# Minibinder mutations against a Ferrovibrio DUF448 protein

The target is a DUF448 domain-containing protein from Ferrovibrio sp.

Target sequence: MAPRPSKTEPATRRCALTGERLPPDRLIRFRIEADGRLLADPRRALGGRGLWLKPERALLVRLGEEKSAERRALARAAKRMVRLEADFLAAWEQDYRAWCADLRGRVVPAQNKQGETPLMRRLALAEFGLAGLAGIER

Starting binder sequence: SEKKVKKTLEKIEAYMDNLRGPASEKKLKTLKGFKKILKKMLSKTKNKKLKKLIKDRLDWVEDDIENLEELLEEQQ

The predicted pose of the binder on its target:
Amino acid sequence: MAPRPSKTEPATRRCALTGERLPPDRLIRFRIEADGRLLADPRRALGGRGLWLKPERALLVRLGEEKSAERRALARAAKRMVRLEADFLAAWEQDYRAWCADLRGRVVPAQNKQGETPLMRRLALAEFGLAGLAGIER
Amino acid sequence: SEKKVKKTLEKIEAYMDNLRGPASEKKLKTLKGFKKILKKMLSKTKNKKLKKLIKDRLDWVEDDIENLEELLEEQQ
């Protein structure tokens, strides 16, 4: 058996809330701003200082409790005070819902003409994140 | 010195806070340069608190490098 050349190992990211290392497709990326705001980055296009969270609603809801273990873990990972609006989870869910709708509109036409594996993979990632944010079992 | 280390950390942090737009080889090269600087500073720094500050920034930079490498590979 010939050795397979490999330039990089498959990437993993650490969940800021649990410390667990997971593939990026099992996590949601956020960008943390200098002022402490946490912006959802579903397309992984924002760059900058990133935090990765498991999309598990029971876990994420606890971020609304200022003294929760999850809120303290988030602050440690961010290395600054994190500012969360009262409706942060709904806002993140809305961002993902919009992304899913956009992708669904693109996938349906592509399937009618040809199979689009990359676009379908992107949609699956978006739906996984949305299900977690919304608390829908996967 | 502590002052010089903190100034360098601030410059790296400012770059990352202002990083915008699509992934590029130029951005990846810049972040890899920061990684080298941080590792060198870490090896020369004896102050425990200062080492932790450097390690925290190194963790951020390495995570961003991994993300950019993955994005650039997807573009091929």

All structures and binding effects here come from computation rather than measurement.

## The acidic faces of helices 1 and 3

Design 1 applies Glu13→Arg, Leu19→Lys and Glu69→Asp to the starting binder, our initial reference. In helix 1, Glu13 forms salt bridges with target Arg49 and Arg80. The backbone of loop residue Leu19 hydrogen-bonds to target Arg31, while Glu69 in helix 3 has no steady contact. The set is predicted to be deleterious, and no reliable pose emerges. Added positive charge near target arginines is a plausible cause.

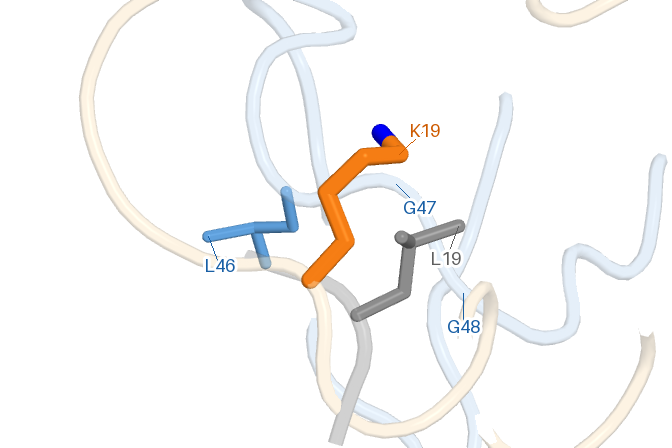
Leu19→Lys beside target Leu46, Gly47 and Gly48, with the old side chain gray, the new one orange and target residues blue. Each close-up shows one of several predicted models, with close polar atoms joined by dashes; the text follows the consensus of the predictions, so the two can differ.

Design 2 combines Asp17→Ala and Asp64→Arg. Asp17 in helix 1 pairs with target Arg80 and hydrogen-bonds through its backbone to Arg31. Asp64 in helix 3 engages target Arg29 and the Gly48 backbone. Predicted affinity decreases, and the binder cannot be placed confidently. Losing acids while bringing an arginine toward a basic surface probably contributes.

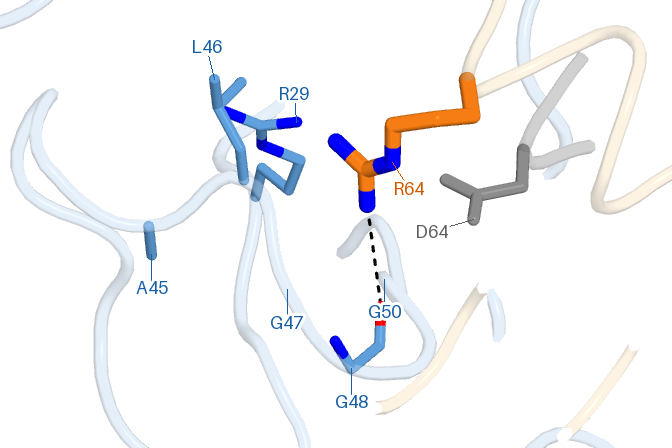
Asp64→Arg near target Arg29 and the Ala45–Gly48 stretch.

Design 3 makes Trp60→Asp in helix 3, where the indole lies against target Arg49 and Lys79. It is predicted to be neutral and is not kept. The aspartate forms a salt bridge with target Arg49, which may offset the lost packing.

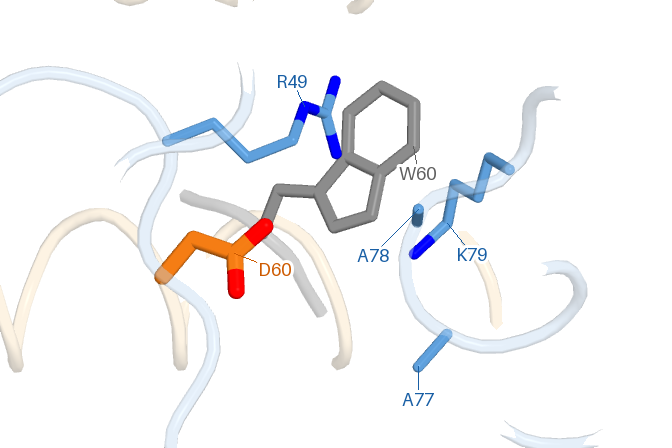
Trp60→Asp near target Arg49 and Lys79.

## Around the target's Arg44–Arg49 loop

Design 4 carries Arg20→Tyr, Asp59→Glu and Asn67→Leu. Loop residue Arg20 pairs with target Glu33 but sits near the like-charged Arg31. In helix 3, Asp59 has no steady partner, and Asn67 only grazes target Arg13, Arg29, Arg44 and Trp52. Together they are expected to help, and this becomes the reference. In a shifted pose, Tyr20 rests on target Gly47, Leu67 meets Arg44 and Leu46, and Glu59 brushes Arg49 and Lys79. Less repulsion and more nonpolar contact could both matter.

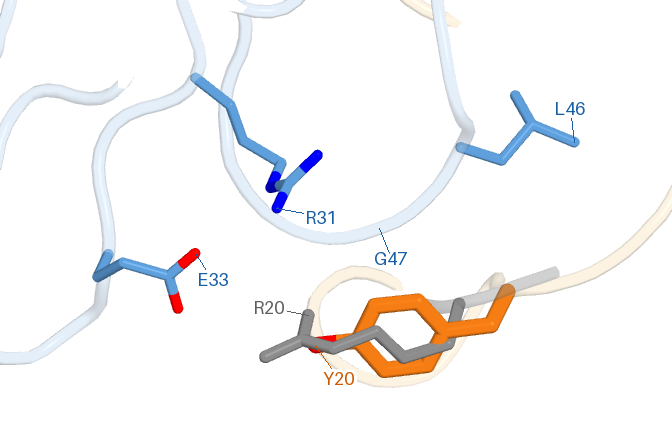
Arg20→Tyr among target Arg31, Glu33, Leu46 and Gly47.

Design 5 changes helix 1 with Met16→Leu. The methionine shares a backbone hydrogen bond with target Gly48. Predicted affinity increases, so the mutation joins the reference. Leu16 only skims target Gly47 and Gly48, and binder Asp17 now makes the backbone bond. These contacts do not clearly explain the gain.

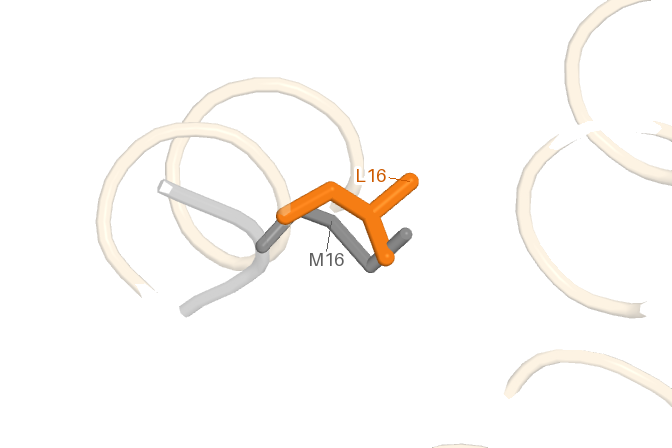
Met16→Leu, with no target residue close enough to be drawn.

Design 6 pairs Glu13→Asp with Leu71→Gln. Glu13 now bridges to target Arg80, and Leu71 in helix 3 leans on target Leu46. The pair is predicted to boost binding greatly and is carried forward. The pose moves: Asp13 and binder Asp17 form salt bridges with target Arg49, Asp17 regains its backbone bond to target Arg31, and Gln71 lies against target Ala45. Acids gathering around Arg49 may explain this, though neither mutation is tested alone.

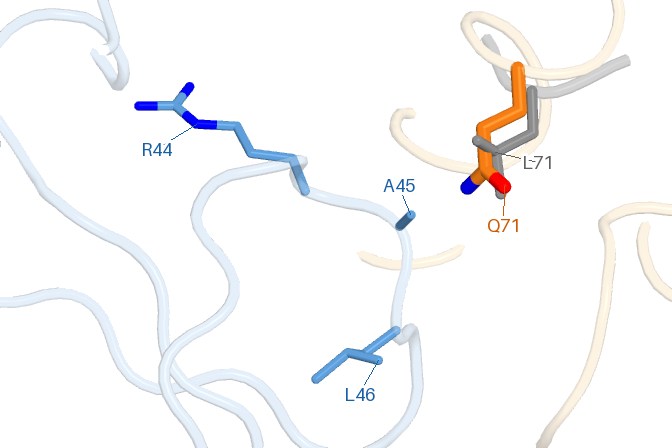
Leu71→Gln beside target Arg44, Ala45 and Leu46.

## Along helix 3 and across to helix 1

Design 7 makes Glu73→Ala at a helix 3 position with no steady target contact. Predicted affinity is essentially unchanged, and the reference stands. Alanine finds no partner either, suggesting that this position lies outside the interface.

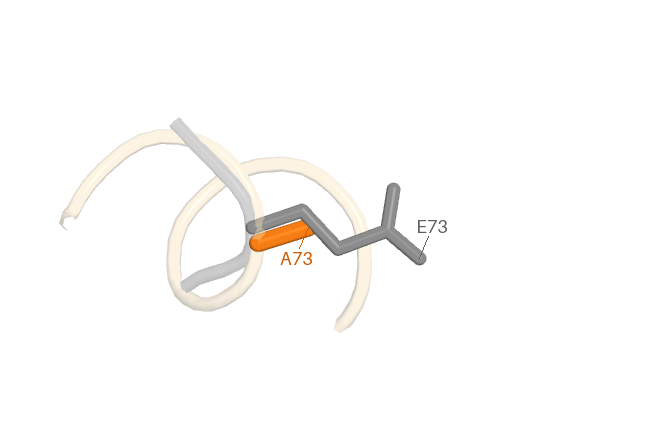
Glu73→Ala, with no target residue within drawing range.

Design 8 tests Trp60→Gln. Here the tryptophan covers target Arg49, Gly50 and Lys79 and hydrogen-bonds to the Gly50 backbone. The mutation is expected to hurt badly, leaving no dependable pose. Glutamine offers neither the broad ring nor the charge that may have compensated in design 3, although that design used an earlier reference.

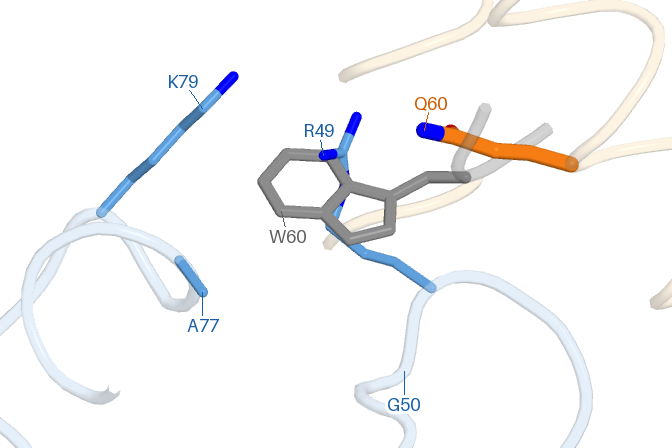
Trp60→Gln near target Arg49, Gly50 and Lys79.

Design 9 combines Asp13→Asn and Asp64→Leu. Asp13 pairs with target Arg49. Asp64 bridges to target Arg29, nestles against Gly47 and Gly48, and hydrogen-bonds to the Gly48 backbone. Predicted affinity decreases sharply. The binder shifts, Asn13 has no steady contact, and Leu64 just reaches target Arg29 and Leu46. The missing charge at 13, the missing hydrogen bond at 64, or both may be responsible.

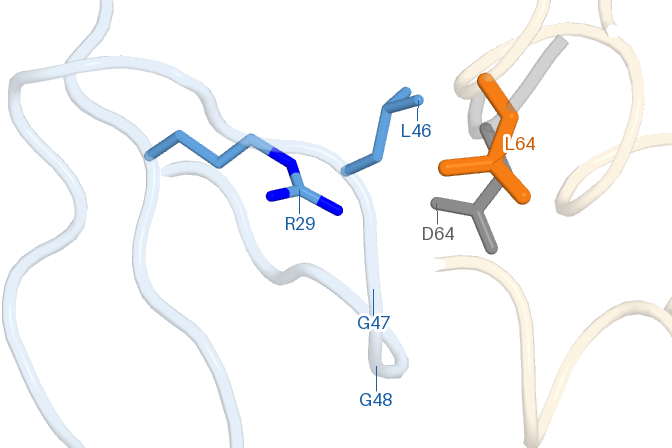
Asp64→Leu near target Arg29, Leu46, Gly47 and Gly48.

Design 10 makes Glu74→Lys near the end of helix 3, where the glutamate pairs with target Arg122. It is predicted to be strongly deleterious, and no trustworthy pose is found. The charge reversal probably turns attraction into repulsion.

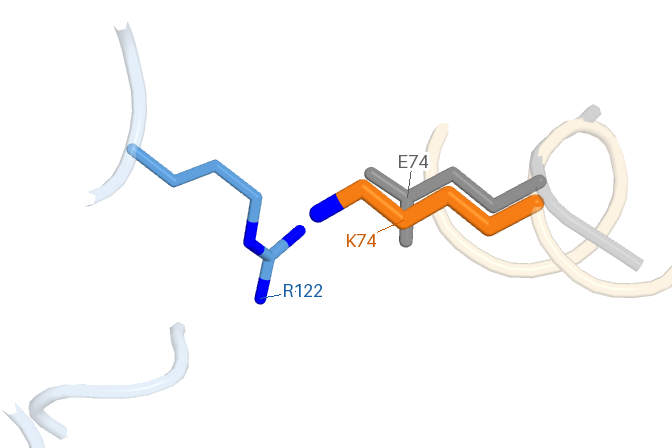
Glu74→Lys near target Arg122, with the variant laid onto the reference pose.

## The surfaces facing target Arg29, Arg31 and Arg49

Design 11 introduces Leu19→Gln in the loop, whose backbone bonds to target Arg31. This is predicted to diminish binding. The backbone bond survives, but binder Asp17 loses contact with target Ala34. A nonpolar side chain may help seat the loop, though the contacts say little about why.

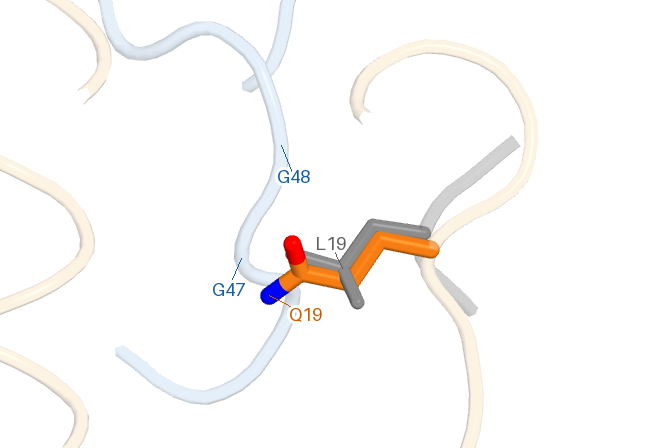
Leu19→Gln beside target Gly47 and Gly48.

Design 12 makes Leu67→Gln, replacing a side chain that lies against target Arg29 and Arg44. A large decrease in affinity is predicted, with no convincing pose. Leucine probably suits the hydrocarbon stems of these arginines, and in these surroundings glutamine appears to find no substitute contact.

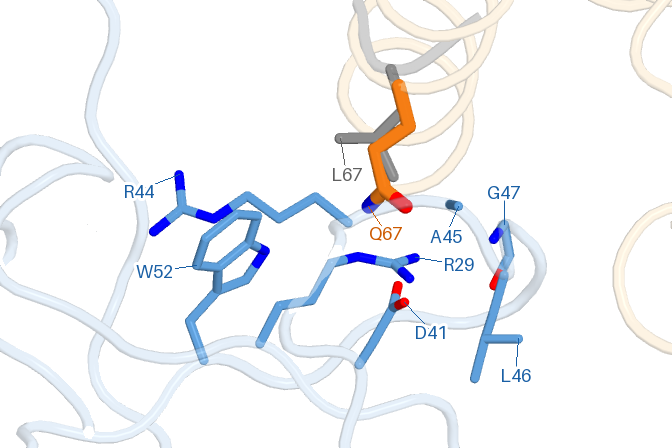
Leu67→Gln near target Arg29 and Arg44, with the variant overlaid on the reference pose.

Design 13 lengthens a side chain with Asp17→Glu. The aspartate bridges to target Arg49 and Arg80 and touches Ala34, while its backbone bonds to Arg31. The mutation is expected to hurt severely. Glu17 holds no steady contact, and binder Asp13 also loses target Arg49. Since the charge is unchanged, the extra methylene likely spoils a close fit.

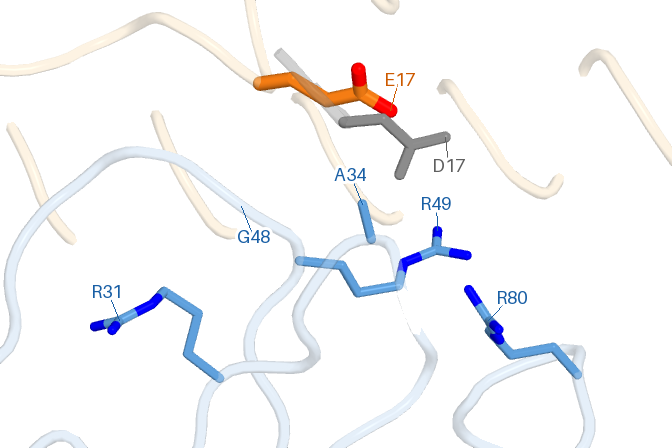
Asp17→Glu among target Arg31, Ala34, Arg49 and Arg80.

Design 14 carries Asp13→Gln, Leu19→Phe and Asp56→Gly. Asp13 pairs with target Arg49, the Leu19 backbone bonds to target Arg31, and Asp56 in helix 3 pairs with target Lys79. Predicted affinity decreases steeply, and the pose is uncertain. Lost salt bridges could account for this, as could a helix loosened by glycine.

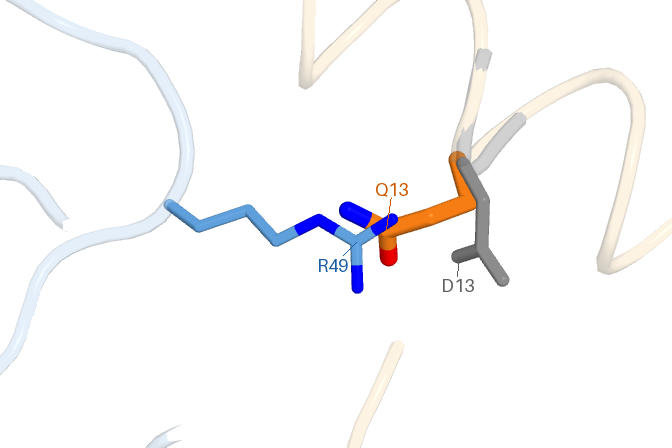
Asp13→Gln near target Arg49, with the variant superimposed on the reference pose.

Design 15 makes Asp64→Asn, at the residue that bridges to target Arg29 and fits against Gly47 and Gly48. It is predicted to be beneficial and becomes the reference. Asn64 gives up the salt bridge but keeps the Gly47 contact and the hydrogen bond to the target's Gly48 backbone. Small size and hydrogen bonding seem to matter more than charge here, perhaps because an amide is easier to bury.

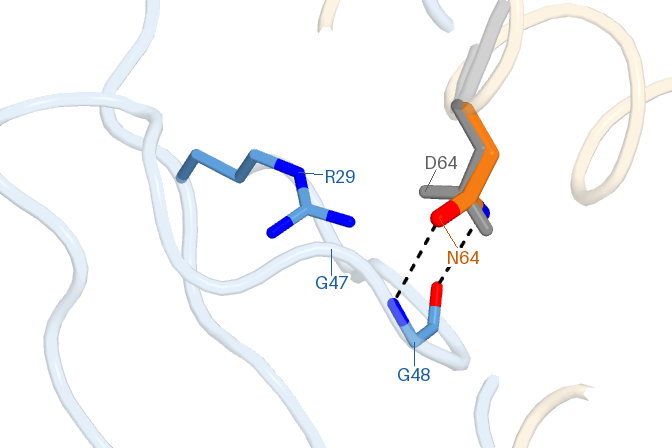
Asp64→Asn beside target Arg29, Gly47 and Gly48.

Design 16 combines Tyr20→Glu and Asp63→Pro. Tyr20 now rests on target Arg31 and hydrogen-bonds to Glu33. Asp63 in helix 3 bridges to target Arg13 and Arg29 and hydrogen-bonds to Trp52. The pair is predicted to diminish binding greatly, and no credible pose results. Proline removes a well-connected acid and may distort the helix, while Glu20 could repel target Glu33.

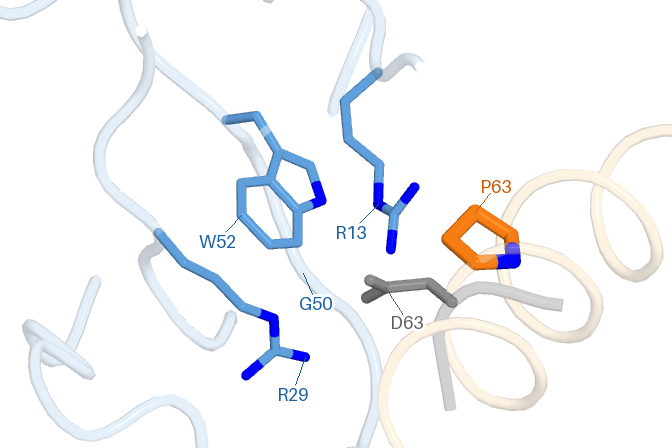
Asp63→Pro near target Arg13, Arg29 and Trp52.

Design 17 tests Leu16→Gln. The leucine sits against target Gly48, with its backbone bonded to Arg31. This is expected to hurt considerably. Gln16 stays on target Gly48 and bonds to the Arg49 backbone, but the pose shifts and binder Asp17 loses target Arg31, Ala34 and Arg80. The new polar contact may pull helix 1 out of position.

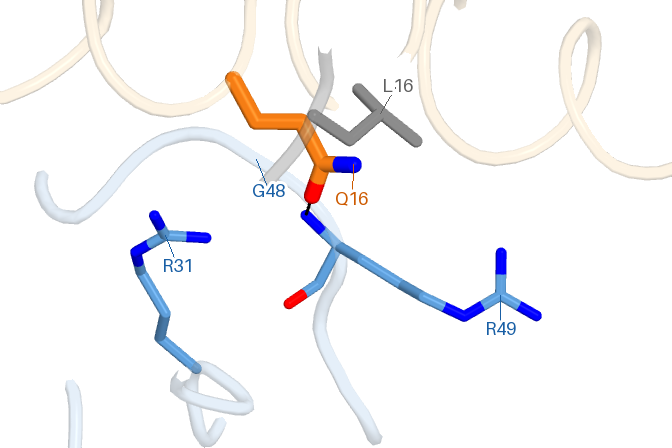
Leu16→Gln near target Arg31, Gly48 and Arg49.

Design 18 carries Leu19→Trp, Tyr20→His and Leu67→Gln. The Leu19 backbone and Tyr20 both engage target Arg31, Tyr20 also bonds to target Glu33, and Leu67 lies on target Arg29. The combination is predicted to be neutral and is not adopted. Trp19 keeps the backbone bond and covers target Gly47 and Gly48, while His20 has no steady contact. Gln67 hydrogen-bonds to the backbone of target Arg44 and Gly47. The contrast with design 12 suggests that glutamine's effect depends on its surroundings, which now include binder Trp19, His20 and Asn64.

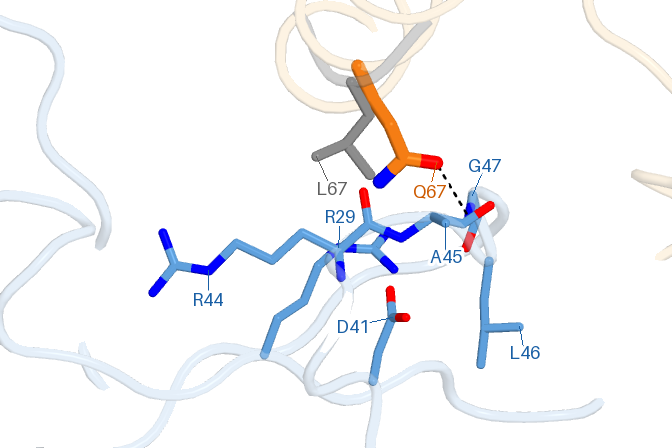
Leu67→Gln near target Arg29, Arg44, Ala45 and Gly47.

## The whole interface

Design 15 is the best overall, with a confidently modelled interface and predicted binding far better than at the start. It carries Glu13→Asp, Met16→Leu, Arg20→Tyr, Asp59→Glu, Asp64→Asn, Asn67→Leu and Leu71→Gln.

Final binder sequence: SEKKVKKTLEKIDAYLDNLYGPASEKKLKTLKGFKKILKKMLSKTKNKKLKKLIKDRLEWVEDNIELLEEQLEEQQ

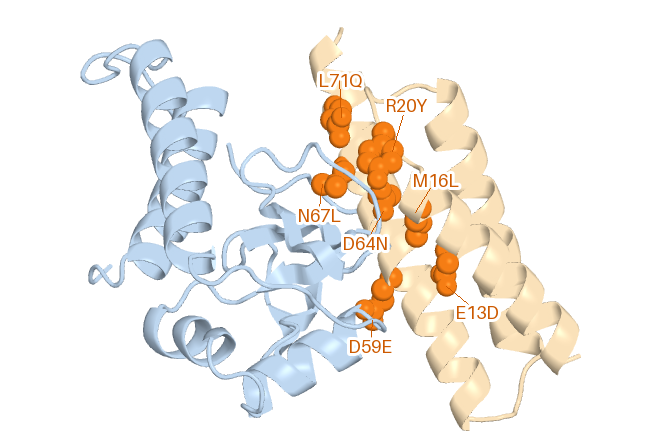
The final complex, with the target pale blue, the binder pale orange and side chains that differ from the start as orange spheres.

The predictions favor an acidic face against this arginine-rich target. Binder Asp13 meets target Arg49, Asp17 meets Arg80, Asp56 meets Lys79, Glu59 meets Arg21, Asp63 and Glu66 meet Arg13, and Glu74 meets Arg122. Single mutations support the short aspartate at 17 and the acid at 74, while evidence for the others is less direct.

Among these charges, the predictions favor leucine at binder positions 16, 19 and 67, tryptophan at 60 against target Arg49 and Lys79, and a small hydrogen-bonding asparagine at 64 against the target's Gly47–Gly48 backbone. Binder Tyr20 and the backbone at 16, 17 and 19 hold target Arg31.

They disfavor new positive charge facing target arginines, a longer acid at 17, and a lone glutamine substitution at 16, 19, 60 or 67. Proline or glycine in helix 3 also looks risky, though each appears only alongside other mutations.